# Fitting a minibinder to a Sneathia kinase

An aspartate in a loop of the target, a non-specific serine/threonine protein kinase from Sneathia, gathers hydrogen bonds from both the backbone and the side chains of an 89-residue minibinder. Every structure and outcome here is computed, and none comes from a binding measurement.

Target sequence: MEIGVSDTYIKISNVFIFDDYVIKEYYHRYDFVDHIVKNEMDINMRLLNLGISFIPKLLSVEKNMQKTKLAFKKIDGRTLASLKFSYMEFEEKFKIFMKILNMVKVLHINNLIHNDLSLANLMLNHDKEVYMIDFALSTSFNKKDSINDLNSLTYIGYKIFNVKFDIKADDIHNYIRKIGEIKYELLYKRGFKVKDL

Starting binder: MLTEEEIDDMSAEELLDYILSFAKKKLNPEQFDIFKSLIEKAIEDSDGSKSDFLISLAEYFLEVAGKSVSPEEKDNFIYLLIQFARKIN

A model of the two together, with the target as the first chain:
């Protein structure tokens, strides 16, 4: 018989989803948690102050000795991990991917690396707007580690288009240009059948 | 205990070896096999959130290792897992 015996005693964080907002709770049982919380708060506020709107709006911070609660405006949509891209037209997929690329460009220009780009950390709302979430692993920009975001983009592209590709690029600007150069390769590889004969 | 500078200089592979070595000392063989399987699954799950998975892994370790690790060791181990997540991208 399993009872939820461990969660509040050993939990580092929890997420609670309501109709209009999302609460992330971080528990101050361990010293490093303060750094994660501060990192997520500071990055969110920094990007919002720059007028960047593709991240969740931080509505409130409540902190006491035991925990910190971060309340974010709920994004009315789904993670990309929950989507069936095979049901989408190619031009819609390409627009979504280009939006993600431009979001990463905005981060890198503003001295940030996401470091956890994945289908689970990207959301699509009903208006086809894309959002980026979960900055817990984000760091300041450096050229070496910025490649982590590009590698993640290549995997995300594979999942969106169902086509493997390899982009040799050392920054996001060159990556975006090269994606534009292979647009028709992405399209036509989906149109080929392995064996029609 | 490793310093932040030492951790920053380690490869992901070196850091994984250190994490597994520490876990092996603190867990019985069955618990260690579960822990190793979970961290390997996190490495292979490119669709998921690495932070969420590694935080869940840390919570498992702290639950089963319990009193065999000091508060300082718990903090250091969780920090190691998070730095490892940053390095595997």
């Amino acid at each position: 018989m399993e009872i939820g015996v461990s969660d509040t005693y050993i939990k580092i964080s929890n997420v609670f989803i309501f109709d209009d907002y999302v609460i992330k709770e971080y528990y101050h049982r361990y010293d490093f948690v303060d750094h994660i919380v501060k990192n997520e708060m500071d990055i969110n506020m920094r990007l919002l102050n720059l007028g960047i709107s593709f991240i969740p709006k931080l509505l409130s911070v409540e902190k006491n000795m035991q925990k910190t609660k971060l309340a974010f405006k709920k994004i009315d949509g789904r993670t990309l991990a929950s989507l069936k891209f095979s049901y989408m037209e190619f031009e819609e997929k390409f627009k979504i991917f280009m939006k993600i690329l431009n979001m990463v460009k905005v981060l890198h220009i503003n001295n940030l690396i996401h470091n956890d780009l994945s289908l689970a950390n990207l959301m699509l709302n009903h208006d086809k707007e894309v959002y980026m979430i979960d900055f817990a692993l984000s760091t300041s920009f450096n050229k070496k580690d910025s490649i982590n975001d590009l590698n993640s983009l290549t995997y995300i592209g594979y999942k969106i288009f169902n086509v493997k590709f390899d982009i040799k690029a050392d920054d996001i600007h060159n990556y975006i240009r090269k994606i534009g150069e292979i647009k028709y390769e992405l399209l036509y590889k989906r149109g080929f059948k392995v064996k029609d004969l | 205990m490793l310093t932040e500078e030492e951790i920053d200089d380690m490869s992901a592979e070196e850091l994984l070896d250190y994490i597994l070595s520490f876990a092996k000392k603190k867990l019985n063989p069955e618990q260690f096999d579960i822990f190793k399987s979970l961290i390997e699954k996190a490495i292979e799950d490119s669709d998921g959130s690495k932070s969420d998975f590694l935080i869940s892994l840390a919570e498992y370790f702290l639950e089963v290792a319990g009193k065999s690790v000091s508060p300082e060791e718990k903090d250091n181990f969780i920090y190691l897992l998070i730095q490892f997540a940053r390095k595997i991208n």

That aspartate is the target's Asp116, and it meets the beginning of the binder's helix 4. Each trial alters the running best, initially the starting binder, and is compared with it.

## Trial 1: S46L

The binder's Ser46 lies in a loop, against target Tyr155. Leucine here is predicted to boost binding greatly, and is carried forward.

Leu46 rests on the same tyrosine, probably covering the ring better with its larger, nonpolar side chain. Elsewhere, binder Asp47 gains contact with target Leu119, and binder Asp9 forms a salt bridge with target Lys144.

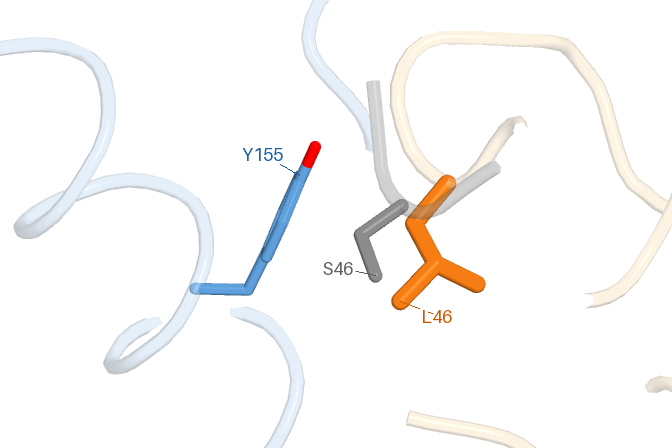
S46L beside target Tyr155, with the old side chain in gray, the new one in orange and the target in blue. Throughout, dashed lines are the polar contacts of just the one model drawn; the discussion ignores those that don't recur across predictions.

## Trial 2: E59A

On helix 4, binder Glu59 touches the target's Ile12 and Tyr30, hydrogen-bonds to the Ile12 backbone and pairs with Arg29. Alanine comes out ahead in the prediction and joins the running best.

Ala59 gives up the polar interactions but still touches Ile12 and Tyr30. These largely hydrophobic neighbors may suit a methyl group better than a partly buried charge.

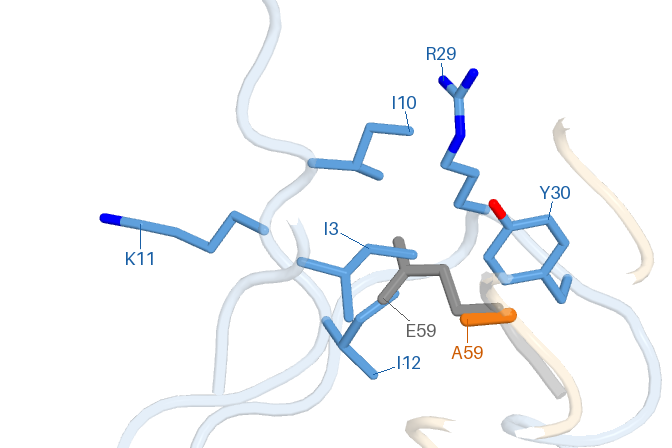
E59A among target Ile12, Arg29 and Tyr30.

## Trial 3: I88R

Ile88, in the binder's terminal loop, has no lasting contact with the target. The predicted effect of arginine is negative, so isoleucine stays.

Arg88 finds no partner either. Binder Leu38 and Ser56 now touch target Ile3, but the contacts do not explain the loss.

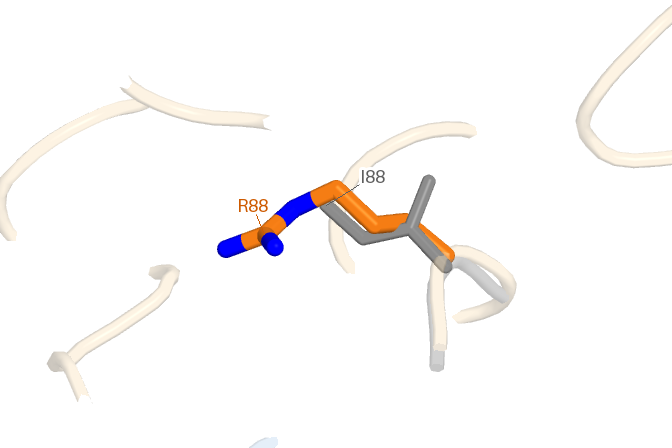
I88R, with no target residue near enough to draw.

## Trial 4: G48L+S51K+I88R

The backbone of binder Gly48, in the loop before helix 4, hydrogen-bonds to target Ser118. Binder Ser51, early in that helix, bonds to the target's Asp116 and Asp134 and touches Leu137, while binder Ile88 has no partner. The combination is computed to be unfavorable and is dropped.

Leu48 loses the Ser118 bond. Lys51 forms a salt bridge with Asp134 but approaches the like charge of target Lys24, and Arg88 stays unengaged. The loop may need glycine's flexibility, though the arginine was also unfavorable alone.

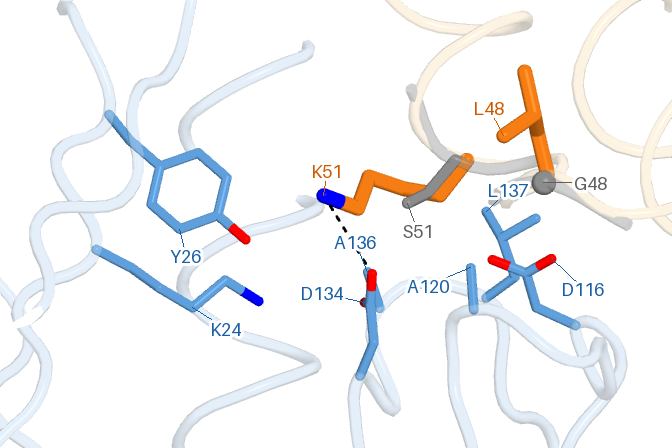
S51K and G48L near target Lys24, Asp116, Ala120 and Asp134.

## Trial 5: L54I+Y60L+I88R

In the binder's helix 4, Leu54 grazes target Ile36 and Leu137, and Tyr60 grazes target Ile3. Changing both along with the unengaged Ile88 is predicted to diminish binding, and the running best stands.

Neither Ile54 nor Arg88 holds a contact. Leu60 settles on target Ile10, and binder Ala59 shifts there from target Ile12. The helix may sit less well, but no single change can be blamed.

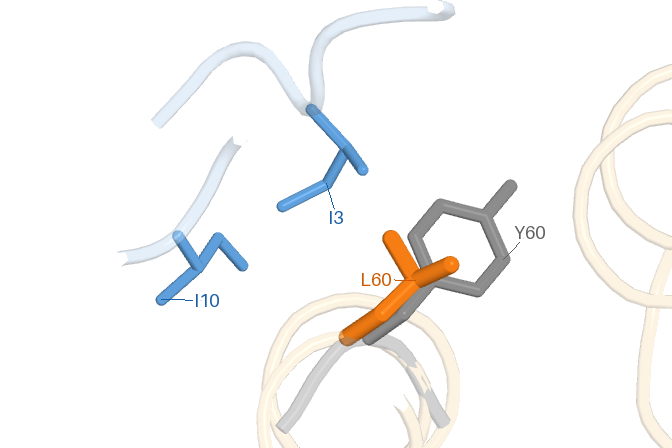
Y60L with target Ile3 and Ile10.

## Trial 6: G48R+Y60Q+K87H

Binder Gly48 bonds to target Ser118, while Tyr60 and helix 5's Lys87 just brush target Ile3 and Asn148, respectively. This set comes out behind in the prediction and is not kept.

Gln60 hydrogen-bonds to the backbone of target Gly4, and His87 to Asn148, but Arg48 lacks the Ser118 bond. Both replacements of Gly48 lose that bond, which suggests the loop prefers glycine, although neither is tested alone.

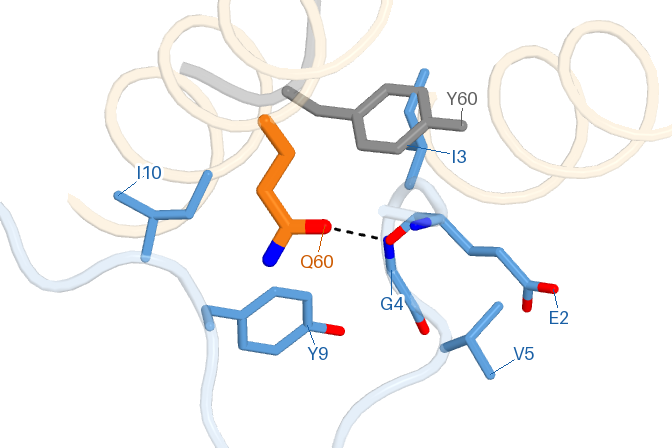
Y60Q near target Gly4, Tyr9 and Ile10.

## Trial 7: K50P+S51K+S56Q

Binder Lys50 and Ser51 both offer backbone hydrogen bonds to target Asp116, and Ser56, further along helix 4, skims target Met1 and Ile3. The predicted effect is strongly negative, and the changes are discarded.

Lys51 pairs with target Asp134 and Gln56 makes only faint contact, but the backbone bonds from positions 50 and 51 to Asp116 disappear. Proline is the likely cause, since it has no backbone NH to donate.

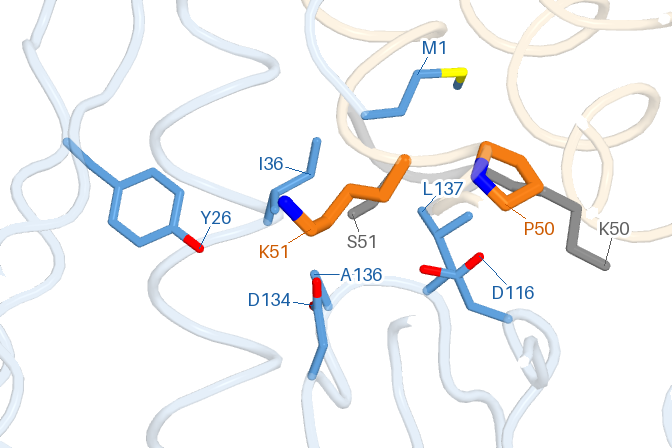
S51K and K50P around target Asp116, Asp134 and Leu137.

## Trial 8: D9N

Asp9, in the binder's helix 1, forms a salt bridge with target Lys144. Asparagine leaves predicted binding about level, so aspartate remains.

Asn9 hydrogen-bonds to the same lysine, suggesting that a neutral polar partner serves about as well.

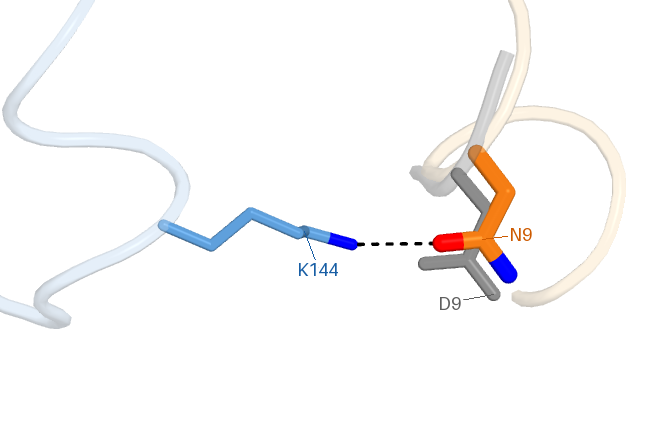
D9N facing target Lys144.

## Trial 9: S56D

Binder Ser56 lies just within reach of target Met1 and Ile3. Aspartate is computed to be roughly neutral and is not adopted.

Asp56 only grazes target Tyr9, so its charge probably has little to act on.

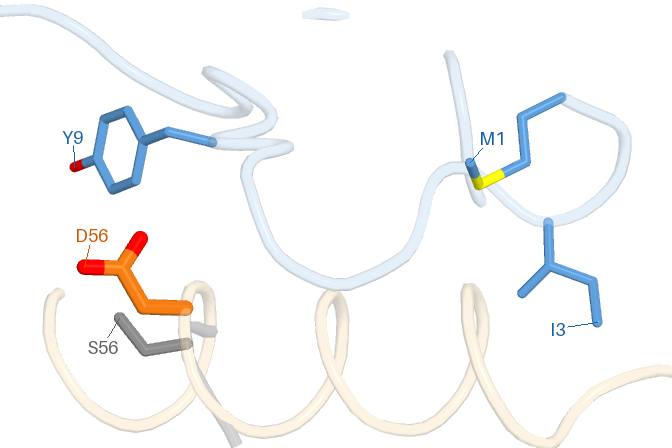
S56D with target Met1, Ile3 and Tyr9.

## Trial 10: K50Y

Binder Lys50 rests against target Asp116 as well as bonding to it through the backbone. Tyrosine comes out far behind in the prediction, and lysine is retained.

Tyr50 keeps the backbone bond but no longer nestles against Asp116, and binder Asn89 loses touch with target Asn151. The side chain therefore seems to matter too, perhaps because a flexible, positive residue suits this acidic spot.

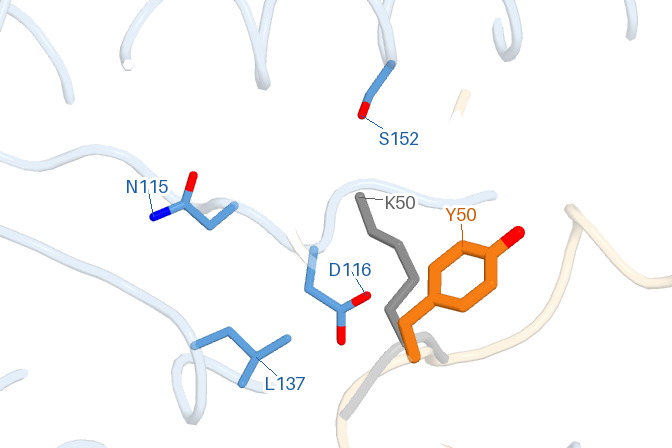
K50Y beside target Asn115, Asp116, Leu137 and Ser152.

## Trial 11: D47W

From the binder's loop, Asp47 touches the target's Leu119, bonds backbone to backbone with Ala120, hydrogen-bonds to Tyr155 and forms a salt bridge with Lys159. Tryptophan is predicted to diminish binding sharply and is set aside.

Trp47 preserves the Ala120 bond and lies against Leu119 and Lys159. Its bulk apparently cannot replace the carboxylate's hydrogen bond and charge pairing.

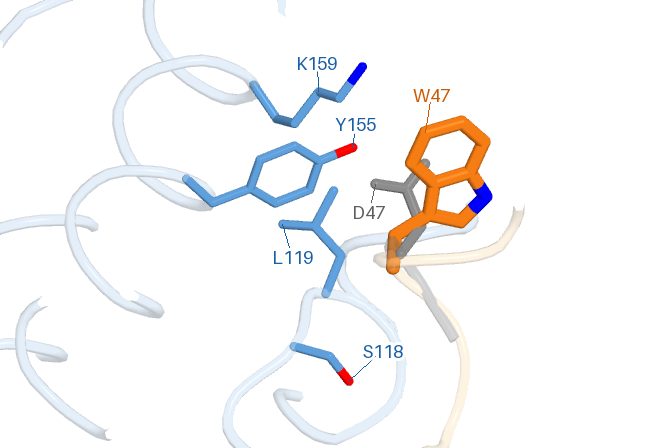
D47W among target Ser118, Leu119, Tyr155 and Lys159.

## Trial 12: S51K+S56Q+N89A

Binder Ser51 contacts target Asp116, Asp134 and Leu137. Binder Ser56 skims target Met1 and Ile3, and the terminal Asn89 leans on target Asn151. Together the changes are computed to be favorable, and all enter the running best.

Lys51 keeps the Asp116 backbone bond, forms a salt bridge with Asp134, hydrogen-bonds to target Tyr26 and stretches along target Ile36, Ala136 and Leu137. These gains may offset nearby target Lys24 and the lost bond between binder Ser49 and Asp134. Gln56 rests on Met1, Ala89 stays on Asn151, and binder Lys50 gains a bond to target Ser152.

No change is isolated here. Still, S51K and S56Q also appear in trial 7, which strengthens the suspicion against that trial's proline.

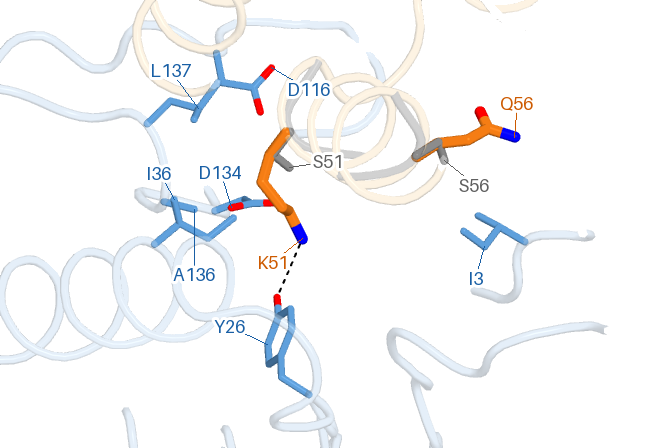
S51K and S56Q with target Ile3, Tyr26, Asp116, Asp134 and Leu137.

## Trial 13: I88R

In the updated running best, binder Ile88 still lacks a target partner. This time arginine makes little predicted difference, and it is not kept.

Arg88 again holds no contact, leaving the contrast with trial 3 unexplained.

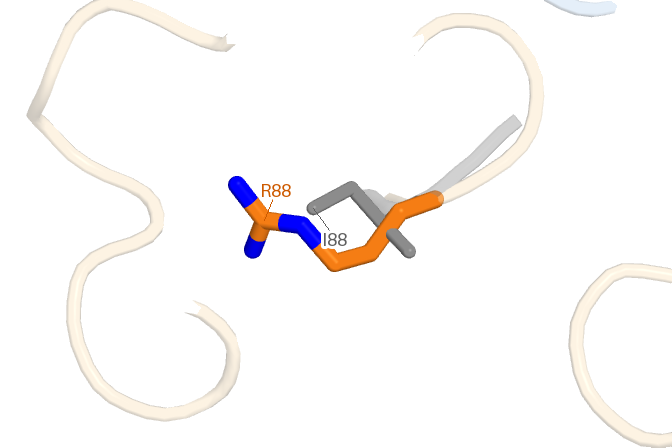
I88R, with no target residue within drawing distance.

## Trial 14: D9N

Binder Asp9 still pairs with target Lys144. The predicted effect of asparagine is again about neutral, and Asp9 stays.

A hydrogen bond replaces the salt bridge, further suggesting that the charge is dispensable.

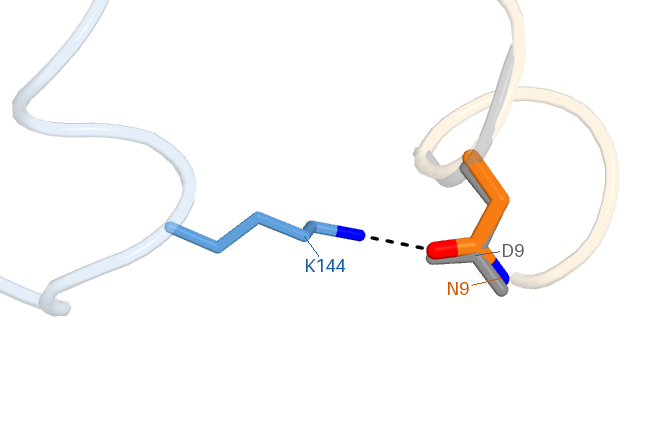
D9N next to target Lys144.

## Trial 15: Y60L

Binder Tyr60 lightly touches the target's Ile3, Gly4 and Val5. Leucine is computed to be strongly unfavorable, so tyrosine remains.

Leu60 scarcely reaches target Ile10. Further away, binder Lys50 loses its bond to target Ser152, and binder Lys51 loses target Tyr26 and Ile36. The aromatic ring may help position helix 4 as a whole, which would also fit the setbacks in trials 5 and 6.

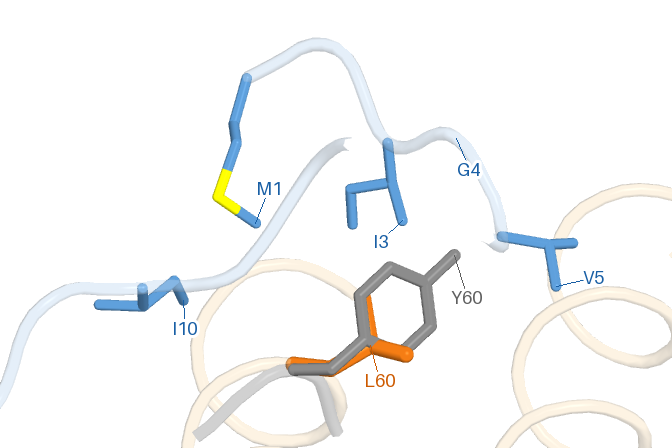
Y60L near target Ile3, Gly4, Val5 and Ile10.

## What this target wants

The overall best design comes from trial 12 and carries S46L+S51K+S56Q+E59A+N89A. It comes out far ahead of the start in the prediction, with a confidently modelled interface.

Final binder: MLTEEEIDDMSAEELLDYILSFAKKKLNPEQFDIFKSLIEKAIEDLDGSKKDFLIQLAAYFLEVAGKSVSPEEKDNFIYLLIQFARKIA

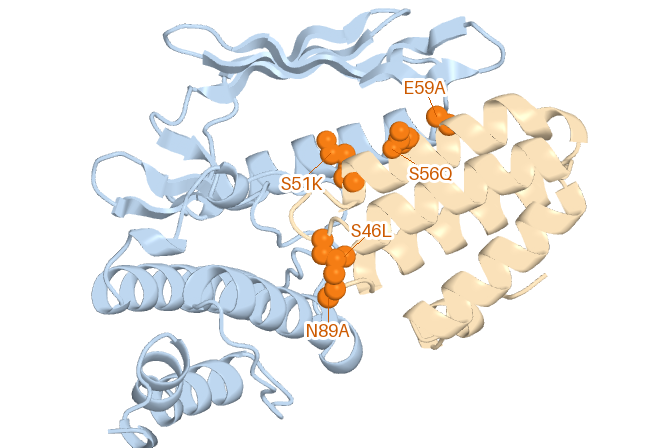
The final complex, with the target in pale blue, the binder in pale orange and side chains that differ from the start as orange spheres.

The predictions favor an interface anchored by binder positions 46 to 51. They prefer hydrophobic leucine at 46 against target Tyr155, aspartate at 47 for target Tyr155 and Lys159, and probably glycine at 48. Lysine at 50 suits target Asp116. Lysine at 51 reaches target Asp134, though it is favored only in company with Gln56 and Ala89.

Further along helix 4, they favor small, nonpolar alanine at 59 and tyrosine at 60, despite its light contacts. Position 9 accepts aspartate or asparagine, and arginine at 88 offers no predicted gain. The predictions argue against bulky aromatics at 47 or 50, leucine at 60, and changes that appear to break the backbone bonds to target Asp116 and Ser118, such as proline at 50.